Mutations in a Minibinder Against a Bacterial Acyl-CoA Dehydrogenase/Oxidase Domain Protein

The starting design was a 63-residue minibinder that laid two helices across a helical surface of its target, a bacterial acyl-CoA dehydrogenase/oxidase C-terminal domain-containing protein. All structures and outcomes described here came from computation, and no affinity was measured.

Target sequence: MVDGRNAANLVLKQVRVPEEAMLGREGSGFKPLDAALDIARIGVASEMLGSLQEVFQRIVGYLKQREQFGVQIGAFQALQHRAAEMYSEIELCKSAVLGALQCLDDPSATAKHRANMASLAKAKLSEVFERVSNEGIQMHGGIGMTDEFDIGFFLKRARVAQQFLGDASFHRDRYATLNDF

Starting design: QSEDEEIRKMFYKFKERHKEDLEFYAKFYGLSYDEDDENSVLGRTYRLVKRAYKKVKKLFKEN

Backbone model:
């Protein structure tokens, strides 16, 4: 099992982090580390978005293959509606990640604005990536766990990514607090 | 007509599932939360859902 601290250190080395932010975080010194963590949170959300789009492409491919092998027209329409719902959620995730990335490139953005966007993106991506991965498994049924369909690996990845740098519940509480909710 | 009703049903399901995040978006960006306002969070969400529905239908027709 990979050490969680080693994974966190690898992510932080891919983003710019002030050296003083690597020290303890009691009192006034923790704000630089929190800002660096928010950059990393947006990076993780971006990585989840890529995986989410890949899972969705595999789901669509499977549904097309299933149509060609004799599914009732009404059942296939229901599957199309479920796919459209997933597509809508993925587009919301895409907007959240793009907004967060734009925030990182905006020199006038405040730390509070970045914290809001980071938490929003991380929470939404964590929720949707897990939901779409679960939906993919359900659509494949028990046979969907065969060697040709790696849907189960995406669910495992979704659960790991959700826990990393704060889960969806942590981030929902965080942005609610930031906005006096 | 029938398509419009399916899109509307999908929109309300999406709205309910993502209510907290949509309300936050409205507050954060200073947008209204009014279904009858095209430029509100909900108006923009409806168009997103409509695009998704049509895109997915097209994806399955192109094969």
């Amino acid at each position: 099992m990979v050490d969680g601290r080693n994974a966190a250190n690898l992510v932080l080395k891919q983003v710019r982090v002030p050296e003083e932010a690597m020290l303890g975080r009691e009192g006034s010194g923790f704000k630089p580390l929190d800002a660096a963590l928010d950059i990393a949170r947006i990076g993780v959300a971006s990585e989840m978005l890529g995986s989410l789009q890949e899972v969705f492409q595999r789901i669509v491919g499977y549904l097309k293959q299933r149509e060609q092998f004799g599914v009732q027209i009404g059942a296939f329409q229901a599957l199309q509606h479920r796919a459209a719902e997933m597509y809508s959620e993925i587009e919301l995730c895409k907007s959240a990640v793009l907004g967060a990335l734009q925030c990182l490139d905006d020199p006038s953005a405040t730390a509070k604005h970045r914290a809001n966007m980071a938490s929003l993106a991380k929470a939404k991506l964590s929720e949707v990536f897990e939901r779409v991965s679960n939906e993919g498994i359900q659509m494949h049924g028990g046979i969907g766990m065969t060697d040709e369909f790696d849907i189960g690996f995406f669910l495992k990845r979704a659960r790991v990514a959700q826990q990393f740098l704060g889960d969806a519940s942590f981030h929902r509480d965080r942005y609610a607090t930031l906005n006096d909710f | 007509q029938s398509e419009d009703e399916e899109i509307r049903k999908m929109f309300y399901k999406f709205k309910e599932r993502h209510k907290e995040d949509l309300e936050f978006y409205a507050k954060f960006y200073g947008l209204s939360y009014d279904e009858d306002d095209e430029n509100s969070v909900l108006g923009r969400t409806y168009r997103l859902v409509k695009r998704a529905y049509k895109k997915v239908k097209k994806l399955f027709k192109e094969n």

Binder helix 1 met target E85, E89, K124 and R172 with charged and polar side chains, and set aromatic rings against target L92 and L120. Helix 2 ran along target S88, Y87 and A84, ending with binder F60 among target V60, L63, K64, F76 and Q80. This design served as the first baseline. Mutations below were all in the binder, and target residues are marked as such.

1. The first mutant was F24I/L48P. F24 had rested against target N116, L120, Y175 and N179, and L48 against target S88 and E91. The modelled interaction got much weaker, and the binder could not be placed reliably. Proline lacks the backbone NH that a helix needs and may have disrupted helix 2, although losing the ring could also have contributed.

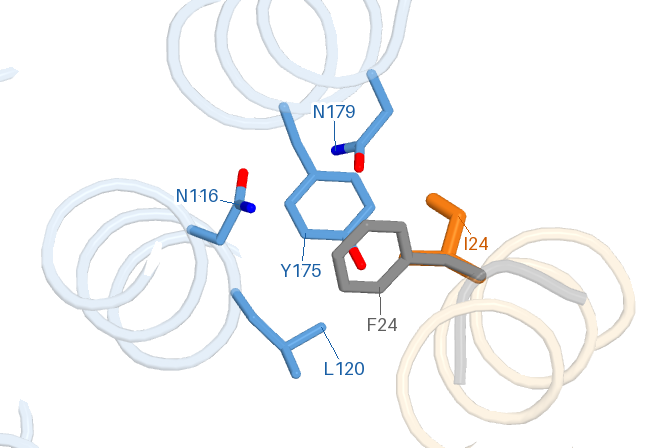
F24I is shown near target N116, L120, Y175 and N179, with the old side chain gray, the new one orange and target residues blue. In every panel, a dashed line is a polar contact in that particular model; the text goes by what most predictions agree on, which may be fewer bonds.

2. F28H/L48M replaced a ring lying on target H113, N116 and M117, and the leucine beside target S88 and E91. The pair was computed to be favorable and became the baseline. H28 hydrogen-bonded to target H113, while M48 kept the leucine's partners. Either the new bond or a better fit of flexible methionine could explain the gain.

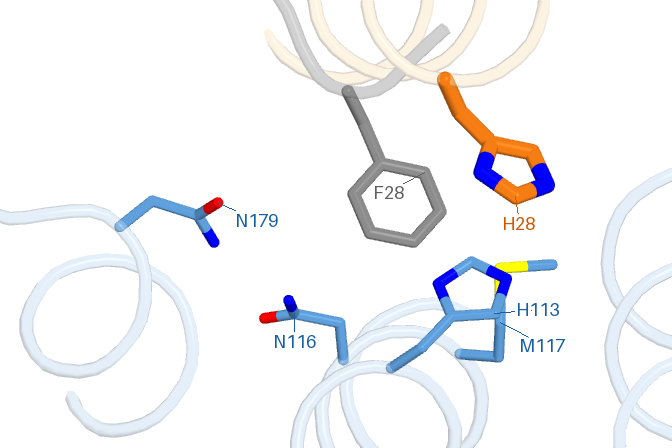
F28H is shown with target H113, N116, M117 and N179.

3. In K13L/L59E, the lysine had formed a salt bridge with target E85, and the leucine a backbone hydrogen bond with target K64. This mutant was a far poorer predicted binder. L13 made no lasting contact, whereas E59 gained a salt bridge to target K64. The new ion pair apparently could not make up for the lost one.

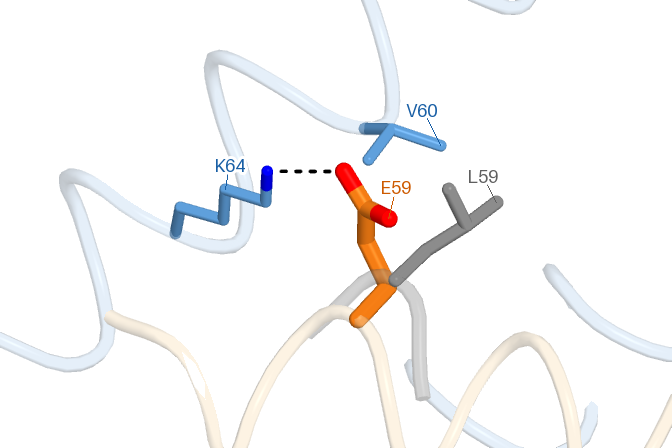
L59E is shown with target V60 and K64.

4. E6Q/R17E altered a glutamate touching target H81 and an arginine that paired with target E89 while lying against target R131. The pair was predicted to be harmless but brought no gain, so the baseline stood. Q6 hydrogen-bonded to target H81, and E17 sat near the like charge of target E89. The arginine's salt bridge seemed dispensable, perhaps because repulsion from target R131 had offset it.

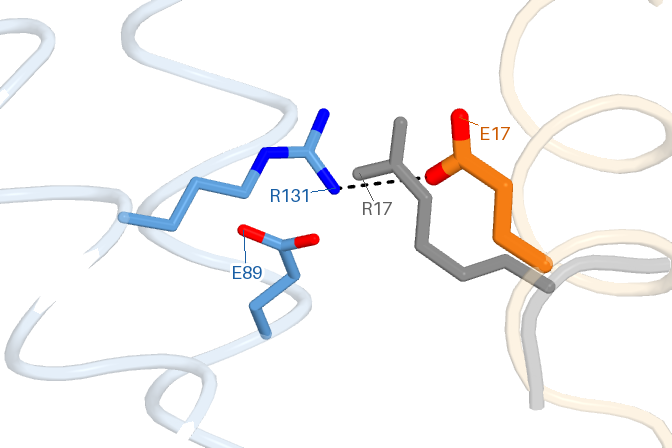
R17E is shown with target E89 and R131.

5. F24L/L59E replaced the ring lying on target N116, M117, L120 and Y175, and the leucine whose backbone bonded to target K64. The modelled interaction got weaker. L24 reached only target L120, and E59 again paired with target K64. Leucine probably covered too little of the ring's patch, though E59 may have shared the blame.

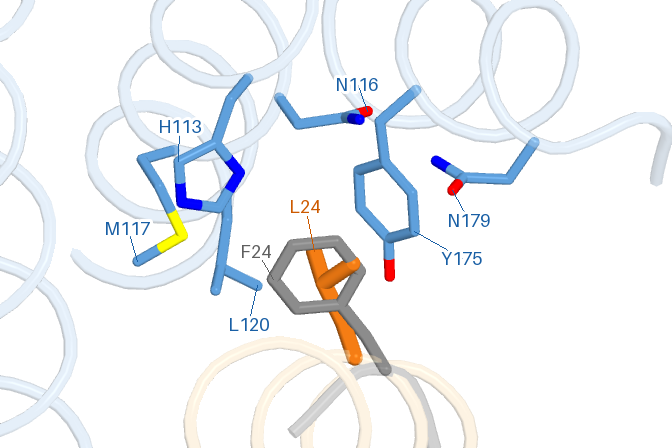
F24L is shown with target H113, N116, M117, L120, Y175 and N179.

6. E6Q/H28F changed the glutamate beside target H81 and the histidine bonded to target H113. Predicted binding stayed about level, and the baseline was kept. Q6 still touched target H81, and F28 lay against target H113 and M117 without the hydrogen bond. This suggested, indirectly, that M48 had supplied more of the gain in mutant 2.

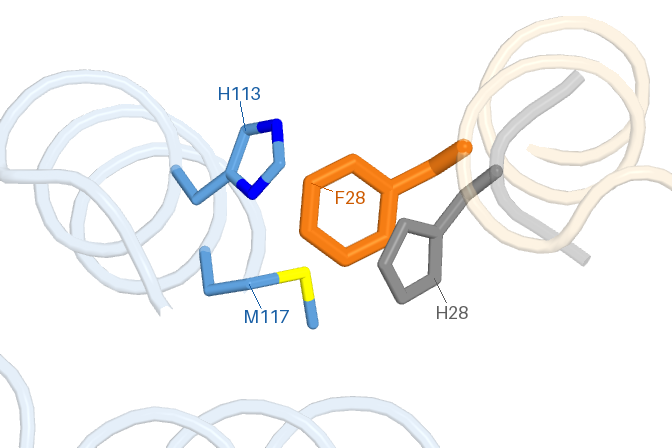
H28F is shown with target H113 and M117.

7. In F24I/V56N, the phenylalanine had covered the patch around target L120, and the valine had touched target A83, A84 and Y87. The combination was computed to be strongly unfavorable and gave no dependable binding position. A polar amide probably suited the valine's nonpolar surroundings badly, but F24I had also been present when mutant 1 failed.

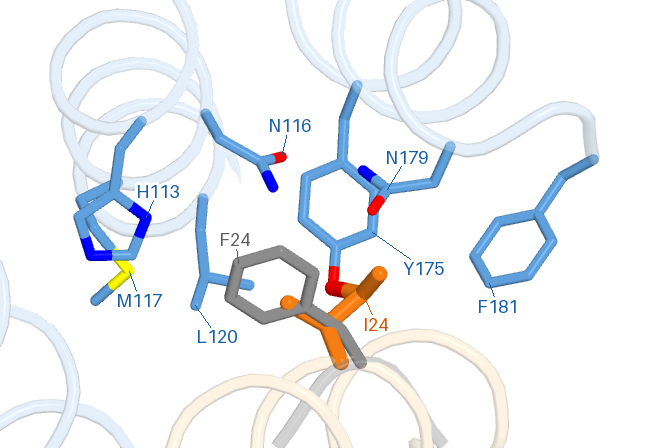
F24I is shown with target H113, N116, M117, L120, Y175, N179 and F181.

8. M10L/H18Y replaced a methionine on target A84 and E85, and a histidine that hydrogen-bonded to target E89 and K124 and touched target L92. The result was a much poorer predicted binder. L10 kept only target E85. Y18 bonded to target E89 and R131 but no longer to K124, and binder D21 lost its salt bridge with target R172. The larger ring may have unsettled this polar network, with reduced packing at position 10 adding to the cost.

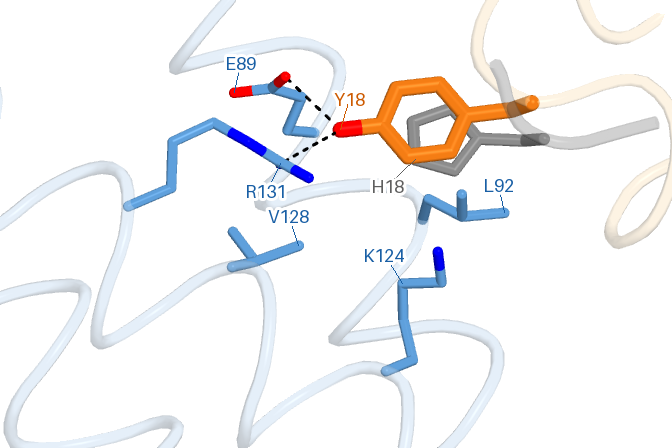
H18Y is shown with target E89, L92, K124, V128 and R131.

9. H18L/F24L put leucines in place of the histidine linking target E89 and K124 and the ring over target L120. This was predicted to be very harmful, and no trustworthy arrangement of the complex emerged. A leucine side chain cannot hydrogen-bond, so losing that link plausibly compounded the loss of the ring.

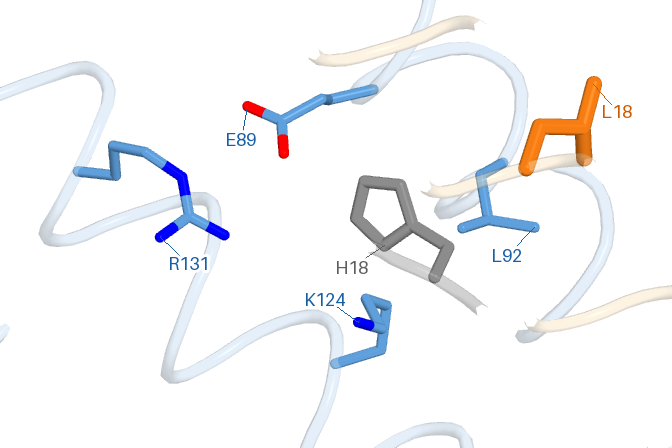
H18L, with the mutant laid onto the earlier design's pose, is shown with target E89, L92, K124 and R131.

10. E6D/L59I changed the glutamate against target H81 and the leucine bonded through its backbone to target K64. The modelled interaction got stronger, and both mutations entered the baseline. D6 added a hydrogen bond to target H81, while I59 preserved the backbone bond. The shorter acid may have met the histidine more neatly, although neither mutation was tested alone.

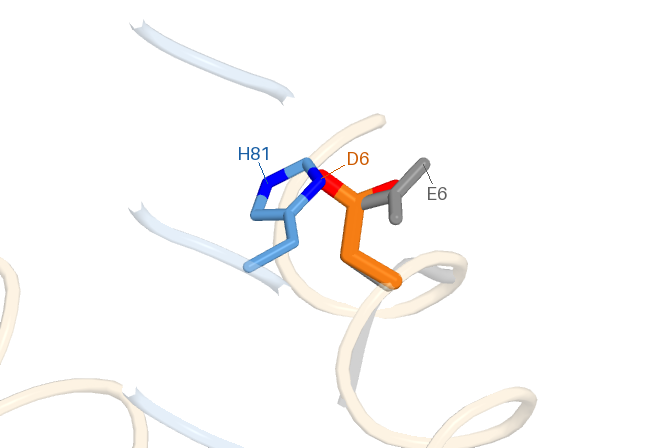
E6D is shown with target H81.

11. In D6E/R17E, the aspartate had bonded to target H81 and the arginine had paired with target E89. The mutations were computed to be unfavorable. E6 made no persistent contact, E17 lay near target E89, and binder H18 lost its hydrogen bond to that acid. Because R17E had been tolerated in mutant 4, losing D6 seemed the likelier cause, though repulsion could have contributed.

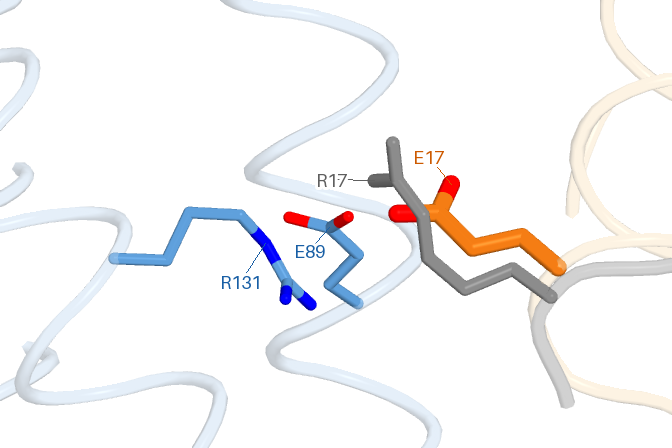
R17E is shown beside target E89 and R131.

12. F24L/M48R replaced the ring on target N116, M117, L120 and Y175, and the methionine on target S88 and E91. The modelled interaction weakened sharply. L24 retained only target Y175, and R48 merely grazed target E91 and S95, forming no salt bridge. Poorer packing on both helices was the likely reason.

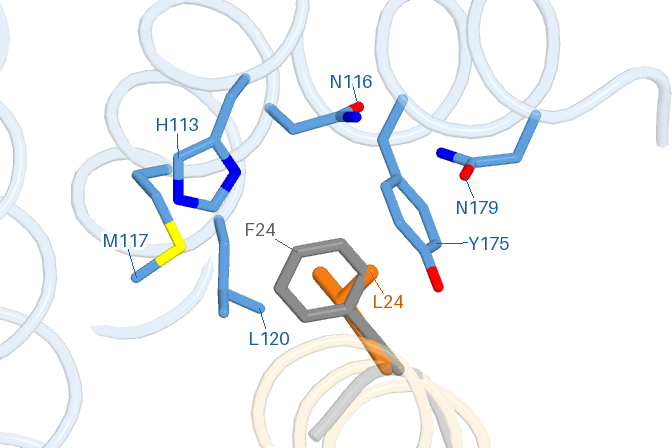
F24L is shown among target H113, N116, M117, L120, Y175 and N179.

13. Y12E/H18N changed a tyrosine with no regular target partner and the histidine bonded to target E89 and K124. These mutations were predicted to be harmless, though they were not carried forward. E12 stayed out of the interface, while N18 kept the hydrogen bonds and still touched target L92. Set beside tyrosine and leucine, asparagine suggested that bridging these charges mattered more than having a ring.

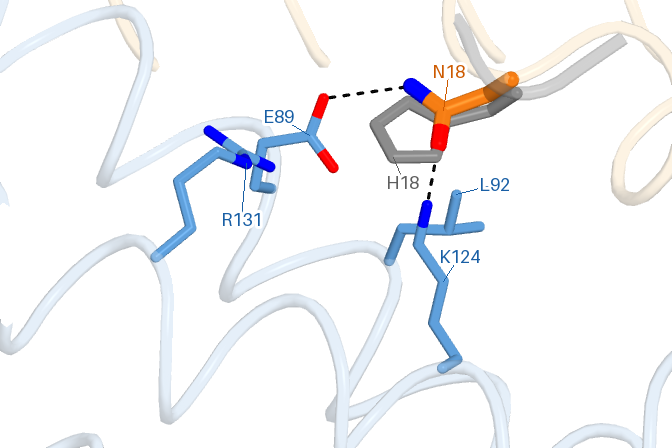
H18N is shown with target E89, L92, K124 and R131.

14. Before F14L/M48N, the phenylalanine had lain across target S88, E89 and L92, and the methionine across target S88 and E91. This mutant was a poorer predicted binder. L14 kept only target E89, and N48 only target E91. Both smaller side chains had let go of target S88, which probably outweighed a new salt bridge from binder R17 to target E85.

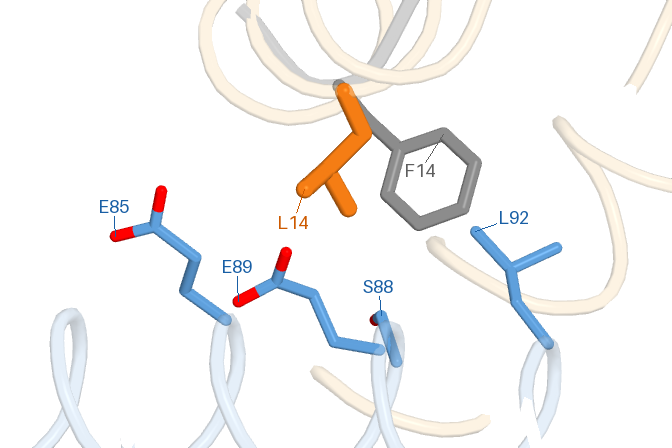
F14L is shown with target E85, S88, E89 and L92.

15. K13M/V56L replaced the lysine paired with target E85 and the valine on target A83, A84 and Y87. It was computed to be highly unfavorable. M13 scarcely reached target E85. L56 kept the valine's partners, but binder K57 and I59 lost their hydrogen bonds to target Q80 and K64, respectively. The missing salt bridge was a suspect, as in mutant 3, and bulkier leucine may also have shifted helix 2.

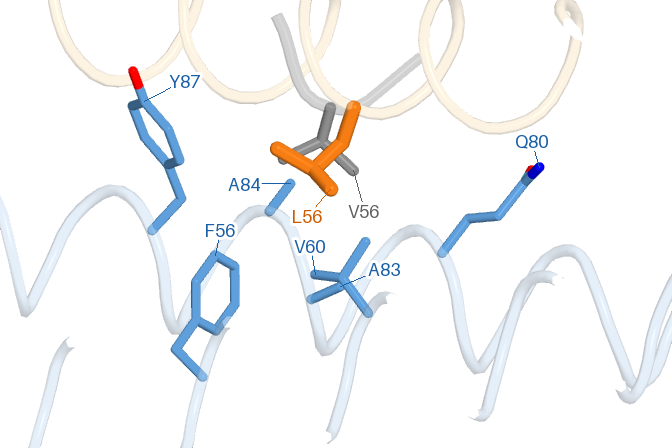
V56L is shown with target F56, V60, Q80, A83, A84 and Y87.

16. F14Y/Y29G altered the ring on target S88, E89 and L92, and a tyrosine that only brushed target G99. The modelled interaction got far weaker. Y14 kept the same partners and G29 had no stable one, so the contacts did not explain the drop. Glycine may have destabilized helix 1, or the added hydroxyl may have been costly to bury.

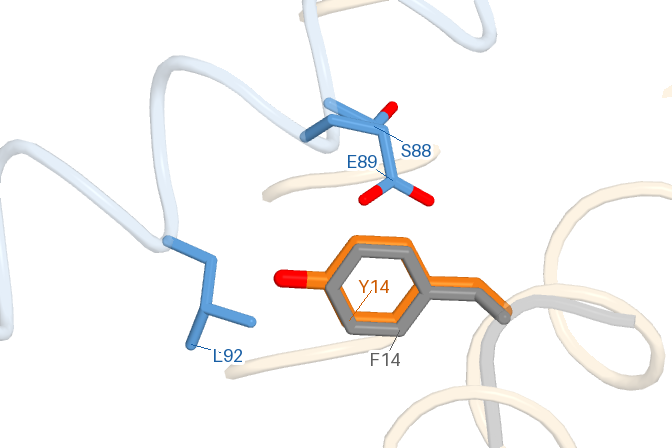
F14Y is shown with target S88, E89 and L92.

The best design overall was mutant 10, which carried E6D/F28H/L48M/L59I. It was a far better predicted binder than the starting design, and its interface was modelled with confidence.

Final design: QSEDEDIRKMFYKFKERHKEDLEFYAKHYGLSYDEDDENSVLGRTYRMVKRAYKKVKKIFKEN

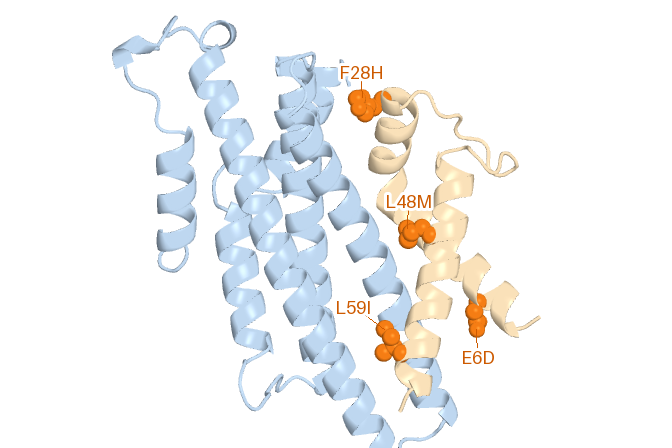
The whole final complex is shown with the target pale blue, the binder pale orange and the side chains that differ from the start as orange spheres.

On binder helix 1, the predictions favored aspartate at position 6 for target H81, lysine at 13 for target E85, and histidine or asparagine at 18 to bridge target E89 and K124. They preferred phenylalanine at 14 and 24, over target L92 and L120, while position 28 accepted histidine or phenylalanine. On helix 2 they favored methionine at 48, compact valine at 56 and nonpolar isoleucine at 59. Binder D21, paired with target K124 and R172, and binder F60, in its largely nonpolar pocket, also sat in the interface but were never varied.

Because mutations came in pairs, these preferences remained inferences. The predictions went against trading interface rings for aliphatic side chains, removing the charge at 13, placing tyrosine or leucine at 18, putting polar or charged groups at 48, 56 or 59, and introducing proline or glycine into the helices. They favored preserving broad packing and the existing polar network over adding new salt bridges.